# Minibinder swaps against a phage tail assembly chaperone

The target was a tail assembly chaperone, or possibly one domain of it, from an unclassified member of the Caudoviricetes.

Target sequence: MAKARKPIILDVDTGYETVQIRDHGEIIGEFKFNPADSNIATRYKDVAEHFAKMQINEDAGDAEQTEEITKICNEIKEQFDYLFSRKVSDGIFMACGPLSVTSDGELYFTYILEKIGDIINVVLDKRNAEKMKRVQKAVGEYADAPTLTPLA

Starting minibinder: ESEEEEIEDLRFAYKFLAIKYIKMKKKRLKKKVKKLEKNGGKGVNKEELESLLRELEILLKMAKKSKIKDEELIEELEDLIKRVKKLIKKSS

Computed backbone of the complex, before any changes:
């Protein structure tokens, strides 16, 4: 007879944050990350280097272009999941694909990566509370995301 | 500060992918423009021409927004836009 033992439960508060991405009040994406992740800046560097070296078939014809776009989108999603060590891409790109274009003319994935870089800077404690406050205000005006403050 | 500068440098790196993507899309649209020009613009669906114009205008906006300025790309997109507007005028 196997003696069934209840698992030992270790409750750990890693301080993960939820980031909501909004367009005129509508949630268009959401993801979670651990701001205490000590390797996130290194992985951000890896991701940026990957995109810099990424090859695109610029000569793709009509039939080949759909396949090329799919490949690019899949690679972008894979890099986001690598960055956060979690499957976040479904949440980030829930309503808008990575190659969607913002009203300002930016690719959606590049806009999101830029904002992630801002968050990483705050996490690295390169900024005092006033800079965190400024980052939170900017995100809140655009994304209404109060979760950027719990670095203390 | 070196970490903040490193993050800023990395932001430049992925913007090169954006430029490559714009160039891929431009090459496809350029082929479309050339094909439509061979027909003199006649018999072409006006909605098709207007869709093509919107696509080119989006690419131009992206190229102008980029911190990595590719002036040749911008000039070519502006030329393609002029050529499509000419075709729209002929189809009216």
């Amino acid at each position: 007879m196997a003696k069934a033992r209840k698992p030992i439960i270790l409750d750990v508060d890693t301080g993960y944050e939820t980031v909501q991405i909004r367009d005129h009040g509508e949630i268009i994406g959401e993801f979670k990350f651990n701001p205490a992740d000590s390797n996130i800046a290194t992985r951000y560097k890896d991701v940026a280097e990957h995109f810099a070296k990424m090859q695109i078939n610029e000569d793709a014809g009509d039939a080949e272009q759909t396949e090329e776009i799919t490949k690019i989108c899949n690679e972008i999603k894979e890099q986001f999941d690598y960055l956060f060590s979690r499957k976040v891409s479904d949440g980030i790109f829930m309503a808008c694909g990575p190659l969607s274009v913002t009203s300002d003319g930016e690719l959606y994935f590049t806009y999101i990566l830029e904002k992630i870089g801002d968050i990483i800077n705050v996490v690295l404690d390169k900024r005092n509370a006033e800079k965190m406050k400024r980052v939170q205000k900017a995100v809140g005006e655009y994304a209404d995301a109060p979760t950027l403050t719990p670095l203390a | 500060e070196s970490e903040e500068e490193e993050i800023e440098d990395l932001r430049f790196a992925y913007k090169f992918l954006a430029i490559k993507y714009i160039k891929m899309k431009k090459k496809r649209l350029k082929k479309k423009v050339k094909k439509l020009e061979k027909n003199g613009g006649k018999g072409v669906n006006k909605e098709e021409l207007e869709s093509l114009l919107r696509e080119l205008e989006i690419l131009l906006k992206m190229a102008k927004k980029s911190k990595i300025k590719d002036e040749e790309l911008i000039e070519e997109l502006e030329d393609l836009i002029k050529r499509v507007k000419k075709l729209i005028k002929k189809s009216s």

Every structure and outcome here reflects how a prediction model saw the interface, and none was measured in a lab.

## The first helix and the loop before it

Trial 1 swapped the binder's Arg28 to Thr, and predicted affinity was essentially unchanged. Arg28, on the first helix, had packed against the target's Gln65 and hydrogen-bonded to it. The shorter Thr lost the packing but kept a hydrogen bond, which may have been enough. The starting design remained the baseline.

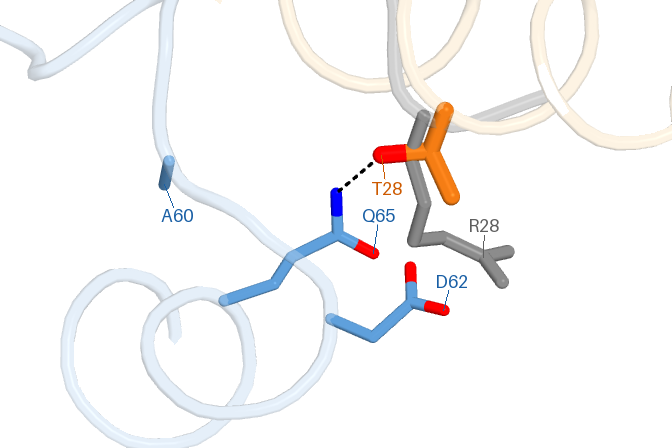
Arg28 to Thr near Ala60, Asp62 and Gln65, with the old side chain in gray, the new one in orange and target residues in blue. Each close-up shows one of several predicted models, with close polar atoms joined by dashes; some don't hold up in repeat predictions, and the text doesn't count them.

Trial 2 changed Leu10 to Ile in the binder's N-terminal loop. Predicted affinity rose, and this became the baseline. Both side chains packed on the target's Lys45 and Ala48, so the direct contacts did not explain the gain. Nearby, however, the binder's Ile7 reached target Ile120, and its Glu8 and Arg11 made polar contacts with target Asn121 and Glu114. Ile branches closer to the backbone than Leu and may have seated this stretch better.

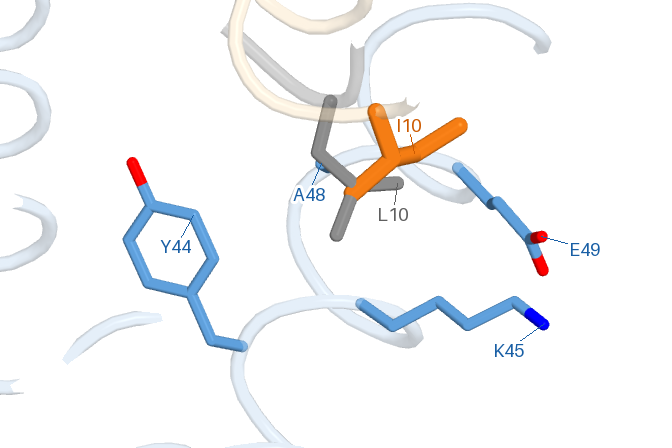
Leu10 to Ile beside the target's Tyr44, Lys45, Ala48 and Glu49.

In trial 3, Lys31 to Arg left the modelled interaction about as strong as before. Lys31, far along the binder's first helix, had no steady partner, whereas Arg hydrogen-bonded to the backbone of the target's Ala60. A bond at the rim competes with water and perhaps added little. The swap was not kept.

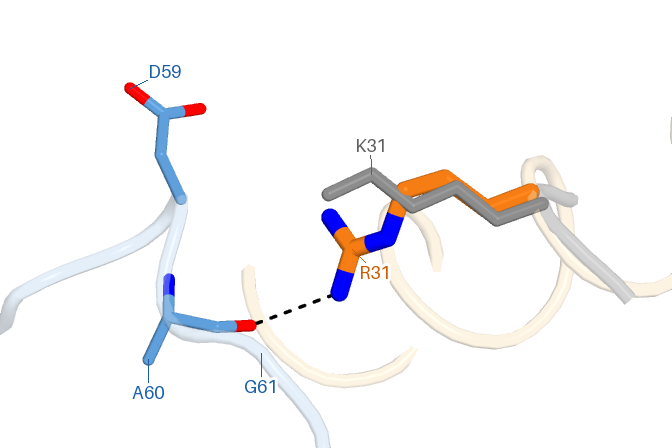
Lys31 to Arg next to the target's Asp59, Ala60 and Gly61.

## The N-terminal loop and both helices

Trial 4 combined Glu4 to Lys, Ile10 back to Leu, and Met62 to Phe. Predicted affinity fell, so the baseline stood. In the binder's loop, Lys4 replaced a like-charge approach to the target's Asp125 with a salt bridge, but Leu10 lost contact with target Ala48. On the second helix, Met62 had packed on the target's Val101, Gly105 and Leu107, while the rigid Phe ring met only Gly105 and Glu106. Undoing trial 2 and leaving that hydrophobic patch could each have outweighed the better charge pairing.

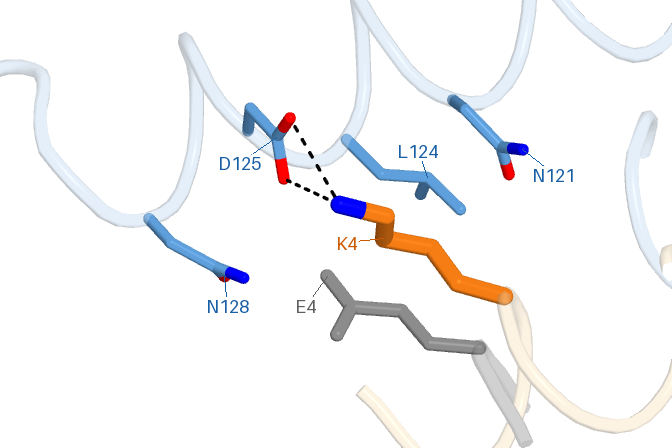
Glu4 to Lys with the target's Asn121, Leu124, Asp125 and Asn128.

With Ala13 to Gln and Lys15 to Tyr in trial 5, the modelled interaction grew stronger, and both first-helix swaps entered the baseline. Gln13 packed on the target's Ala48, as Ala had. Tyr15 traded the lysine's salt bridge with target Glu114 for a hydrogen bond and also packed on target Thr110, while the binder's Leu17 gained target Ile76. An aromatic ring with a polar tip plausibly suited this partly polar surface, though neither swap was tested alone.

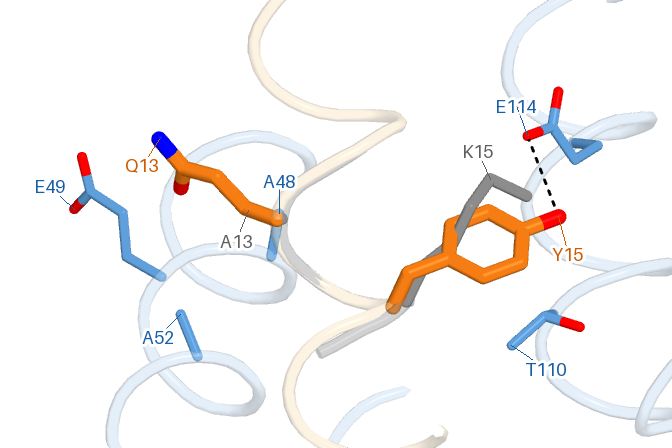
Ala13 to Gln and Lys15 to Tyr among the target's Ala48, Glu49, Ala52, Thr110 and Glu114.

Trial 6 made the swaps Glu3 to Gln, Arg11 to Asn and Lys61 to Gly. The modelled interaction weakened, and they were dropped. Arg11, early in the binder's first helix, had lain on the target's Gly117 and formed a salt bridge with its Asp118; the short, neutral Asn packed on Tyr44 instead. On the second helix, Gly61 lost the lysine's hydrogen bond to the backbone of target Ser103 and its packing on Asp104 and Gly105. Gln3 only grazed target Leu124, where Glu had packed. Any of these losses could have contributed.

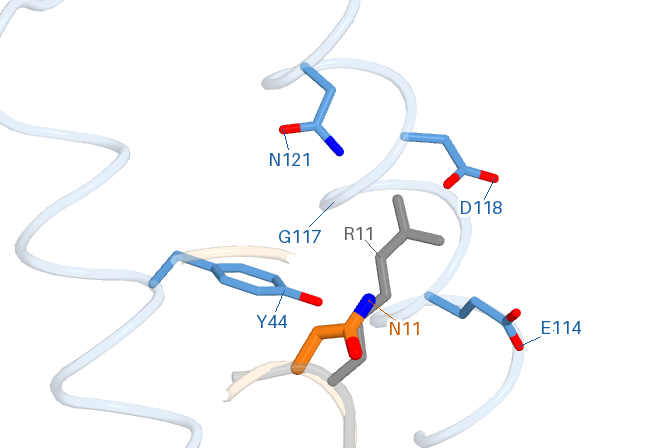
Arg11 to Asn near the target's Tyr44, Glu114, Gly117 and Asp118.

## The central pocket and the flanking target loops

Trial 7 paired Tyr14 to Ile with Lys34 to Asn. Predicted affinity held level, and neither was carried forward. The binder's Tyr14 had sat among the target's Tyr44, Ala48, Phe51, Thr110 and Leu113, hydrogen-bonding to Tyr44 and the Glu114 backbone. Ile gave up those bonds and the Tyr44 packing but kept the rest, suggesting that nonpolar contact mattered more in this central pocket. Binder position 34 had no steady partner in either form.

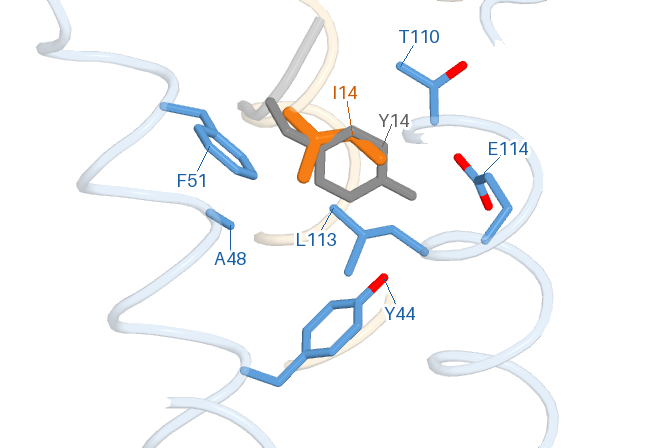
Tyr14 to Ile among the target's Tyr44, Ala48, Phe51, Thr110 and Leu113.

Trial 8 tested Tyr14 to Ile alone, with no appreciable change in predicted affinity or any change of baseline. Ile still packed on the target's Ala48, Thr110 and Leu113, though this time not Phe51, and the binder's Glu6 gained a salt bridge with target Lys45. The tyrosine's ring and hydroxyl therefore appeared replaceable.

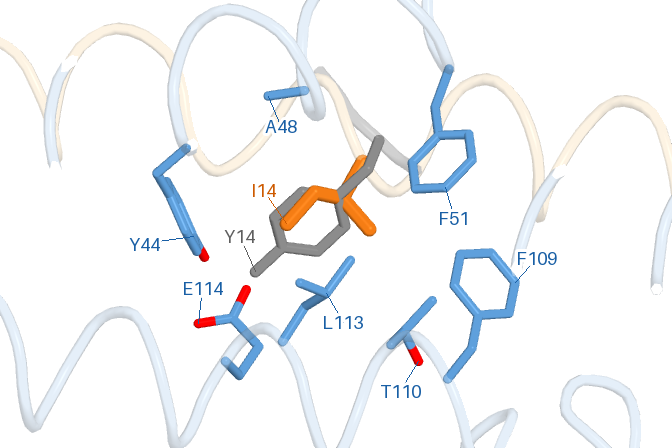
Tyr14 to Ile as a single swap, with the target's Ala48, Phe51, Phe109, Thr110 and Leu113.

Met24 to Gly and Arg28 to Thr came together in trial 9, and predicted affinity fell. The binder's Met24 had spread across the target's Ile56, Asn57, Glu58, Ala60 and Gln65, whereas Gly scarcely brushed Glu58. Thr28 lost the arginine's salt bridge with target Asp62 and its hydrogen bond to Gln65. Since Thr28 had been tolerated on an earlier baseline, Gly24 seemed the likelier cause: it removed a long hydrophobic side chain, and glycine also tends to destabilize helices. Both swaps were discarded.

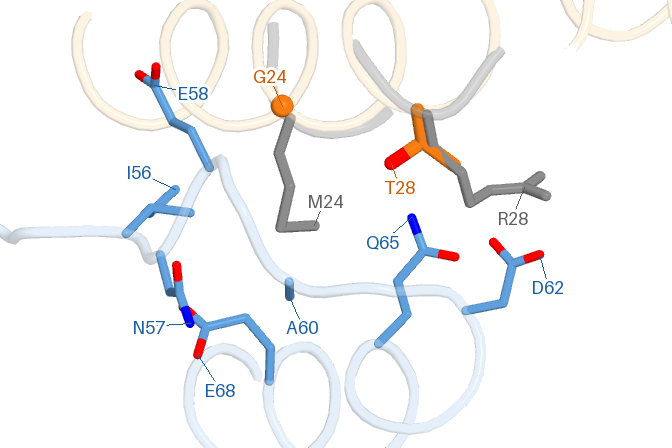
Met24 to Gly and Arg28 to Thr facing the target's Ile56, Glu58, Ala60, Asp62 and Gln65.

Trial 10 introduced Lys25 to Arg, Lys31 to Arg and Met62 to Leu. The modelled interaction got stronger, making this the new baseline. Binder position 25 hardly met the target's Gln65 before or after, and Arg31 again bonded to the backbone of target Ala60. Leu62 retained the methionine's contacts with target Val101, Gly105 and Leu107 and added Glu106, while the binder's Glu5 began packing on target Leu124. Leu may have fitted its patch more snugly, but the gain could not be assigned to one swap.

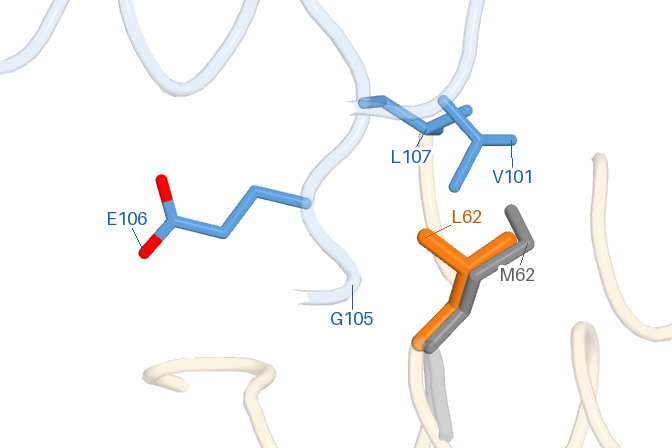
Met62 to Leu against the target's Val101, Gly105, Glu106 and Leu107.

## Along the first helix and back to the N-terminus

In trial 11, Glu3 to Pro with Tyr14 to Val sent predicted affinity sharply down, and neither was kept. Pro3 packed on the target's Leu124, but the backbone hydrogen bond from binder position 3 to target Lys45 was gone. Val14 touched target Phe51, Phe109 and Thr110 while losing Ala48, Leu113 and the bond to Glu114. Val may have been too short to span a pocket that Ile could, although the proline may also have disturbed the loop.

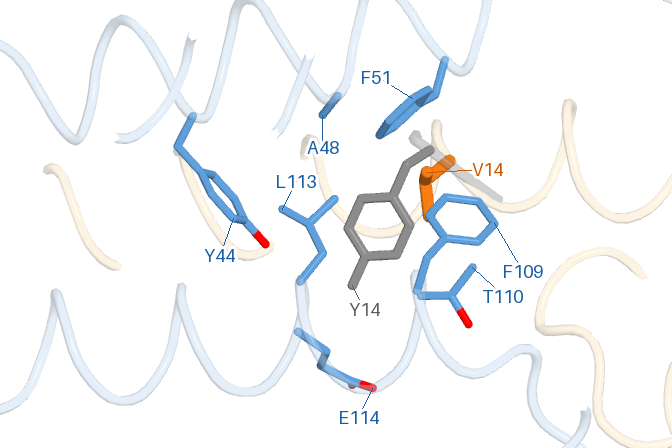
Tyr14 to Val amid the target's Ala48, Phe51, Phe109, Thr110 and Leu113.

Trial 12 swapped Ile7 to Leu, Tyr14 to Ala and Lys20 to Tyr. The modelled interaction became much weaker, and the baseline was retained. The binder's Ile7 had nestled between the target's Ala41, Tyr44 and Lys45 on one side and Gly117, Ile120 and Asn121 on the other; Leu kept only Tyr44. Ala14 touched just target Phe51 and Phe109. Tyr20 still packed on target Ile56 but lost the lysine's hydrogen bonds to the Ala52 and Met54 backbones. With losses at every swapped site, the cause remained uncertain.

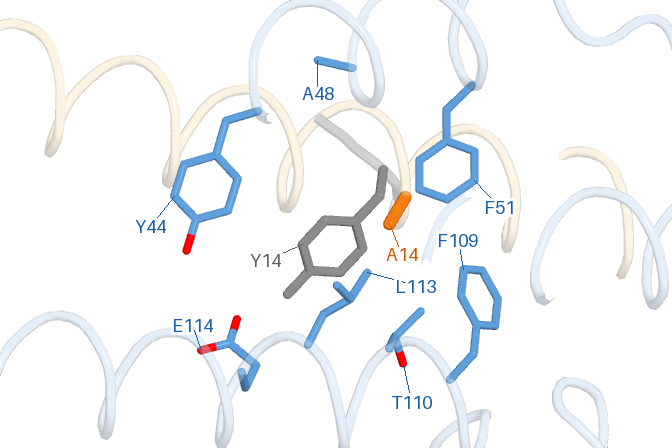
Tyr14 to Ala with the target's Tyr44, Ala48, Phe51, Phe109 and Leu113.

Tyr21 to His and Arg25 to Ser made up trial 13. Predicted affinity fell steeply, and the pair was set aside. The binder could no longer be placed with confidence, so no new contacts could be read. Its Tyr21 had packed on the target's Ile69, Leu99 and Leu107, while Arg25 had only skimmed target Gln65. A smaller, more polar His in that hydrophobic cluster was the more plausible explanation, though it was not isolated.

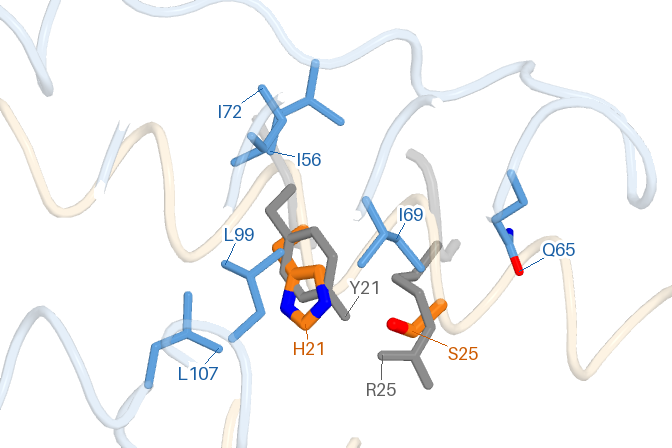
Tyr21 to His and Arg25 to Ser with the target's Gln65, Ile69, Leu99 and Leu107.

Trial 14 changed Glu3 to Tyr and Glu4 to Gln, which weakened the modelled interaction and left the baseline in place. Tyr3 packed on the target's Ala41 and Leu124. Gln4 hydrogen-bonded to target Asp125, whereas Glu4 had sat loosely by Ala41, Thr42 and Lys45. Meanwhile, the binder's backbone bonds from positions 3 and 6 to target Lys45 vanished, as did its Glu5 packing on Leu124. The new contacts apparently came at the cost of the loop's earlier seating.

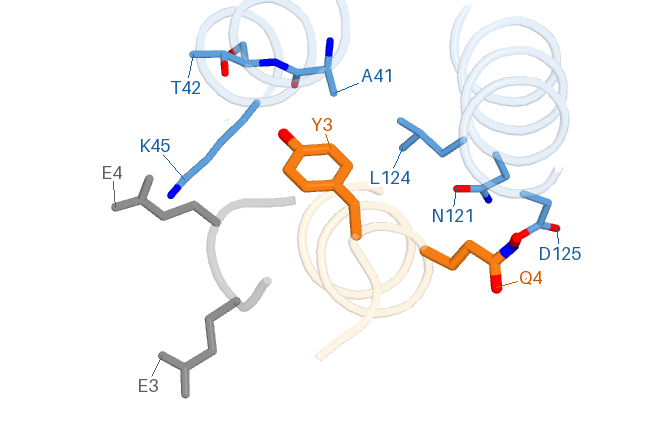
Glu3 to Tyr and Glu4 to Gln, with the old binder laid onto the new pose, near the target's Ala41, Lys45, Leu124 and Asp125.

After Tyr14 to Glu and Lys65 to Tyr in trial 15, predicted affinity stayed about the same, as did the baseline. The binder's Glu14 packed on the target's Phe51, Phe109, Thr110 and Leu113, despite sitting near the like charge of target Glu114. On the second helix, Tyr65 touched target Gly105 where Lys had touched Glu106. The contacts did not explain why the charge was tolerated, but Glu reached Leu113, as Tyr and Ile had and Val and Ala had not.

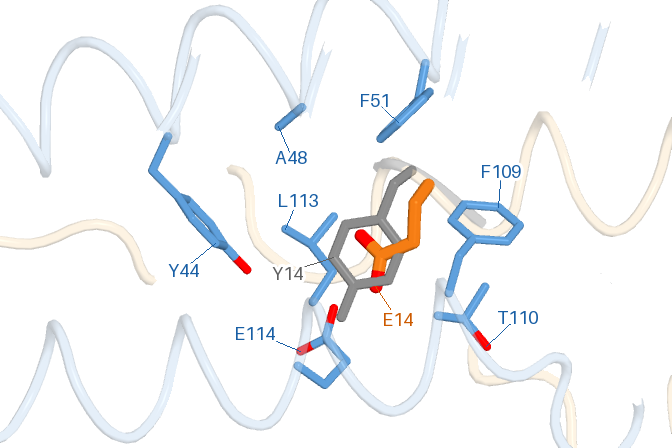
Tyr14 to Glu beside the target's Phe51, Phe109, Thr110, Leu113 and Glu114.

Trial 16 paired Arg11 to Tyr with Phe16 to Ile. Predicted affinity declined, and both were dropped. Tyr11 packed on the target's Tyr44 and Gly117 but lacked the arginine's salt bridge with Asp118 and hydrogen bond to the Glu114 backbone. Binder position 16 touched target Ala52 either way, so the loss of positive charge beside an acidic surface seemed the likelier cause.

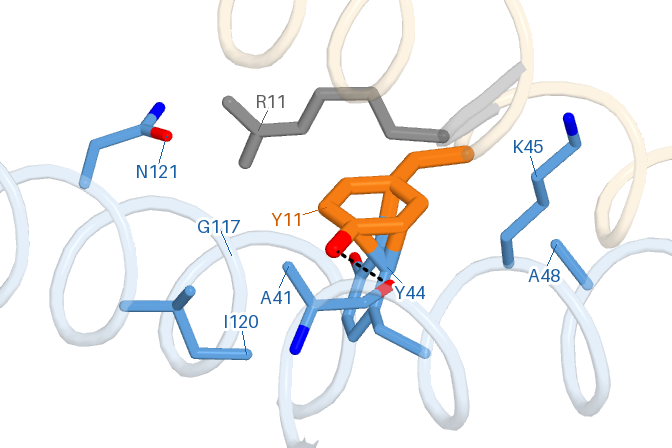
Arg11 to Tyr near the target's Tyr44, Gly117, Ile120 and Asn121.

Trial 17 combined Glu6 to Pro, Arg11 to Leu and Phe12 to Tyr, and the modelled interaction was weaker, so none was kept. The binder shifted on the target. Its Pro6 packed on target Tyr44 without the former backbone bond to Lys45, and its Tyr12 lost the phenylalanine's contact with target Glu114. Leu11 packed on target Leu113 and Glu114 but could not pair with Asp118. Every replacement of Arg11 had now lost that salt bridge and lowered predicted affinity, though always alongside other swaps.

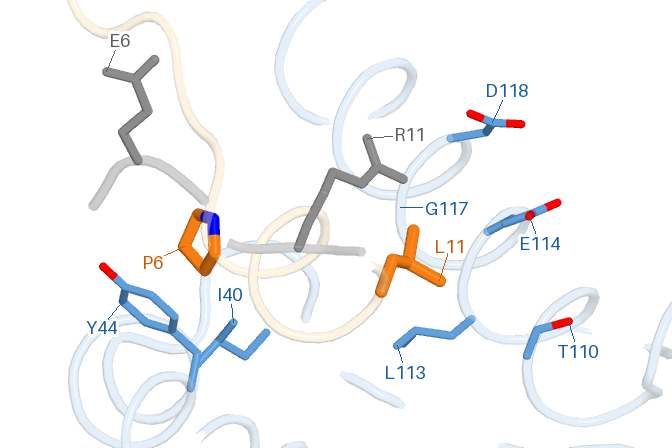
Glu6 to Pro and Arg11 to Leu with the target's Tyr44, Leu113, Glu114 and Asp118.

## The complex as a whole

The best design was the baseline from trial 10, carrying Leu10 to Ile, Ala13 to Gln, Lys15 to Tyr, Lys25 to Arg, Lys31 to Arg and Met62 to Leu. Its interface was confidently modelled, and its predicted affinity was far above that of the start.

Final minibinder: ESEEEEIEDIRFQYYFLAIKYIKMRKKRLKRKVKKLEKNGGKGVNKEELESLLRELEILLKLAKKSKIKDEELIEELEDLIKRVKKLIKKSS

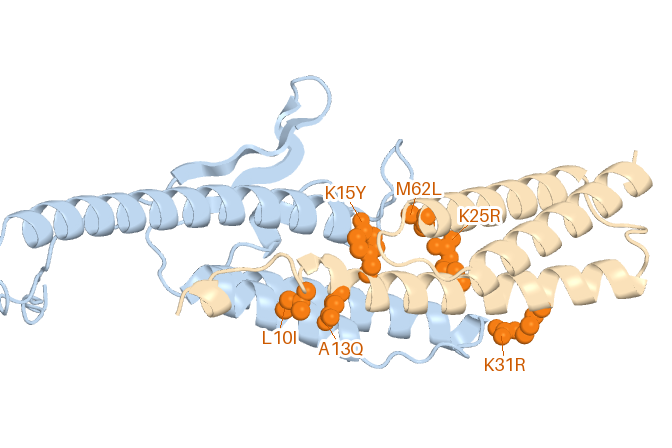
The final complex, with the target in pale blue, the binder in pale orange and side chains that differ from the start as orange spheres.

The predictions favored a binder whose first helix laid substantial side chains along the target's hydrophobic surface. Binder position 14 seemed to need enough length to reach target Leu113, with Tyr, Ile and Glu all serving. Leu17 covered target Phe51 and Phe109, Tyr21 met Ile69, Leu99 and Leu107, and Met24 lay along Ile56. In the loop, Ile was preferred to Leu at position 10 and perhaps at 7. On the second helix, an aliphatic residue at 62 suited target Val101 and Leu107.

Around that core, the predictions favored Arg11 opposite target Asp118, lysines at binder positions 20 and 61 bonding to the target's backbone, and the pairing of Gln13 with Tyr15. Positions 28 and 31 were more forgiving. Mostly on the evidence of combined swaps, the changes to avoid were Val or Ala at 14, His at 21, Gly at 24 or 61, Phe at 62, a neutral residue at 11, and loop swaps that lost the backbone bonds to target Lys45.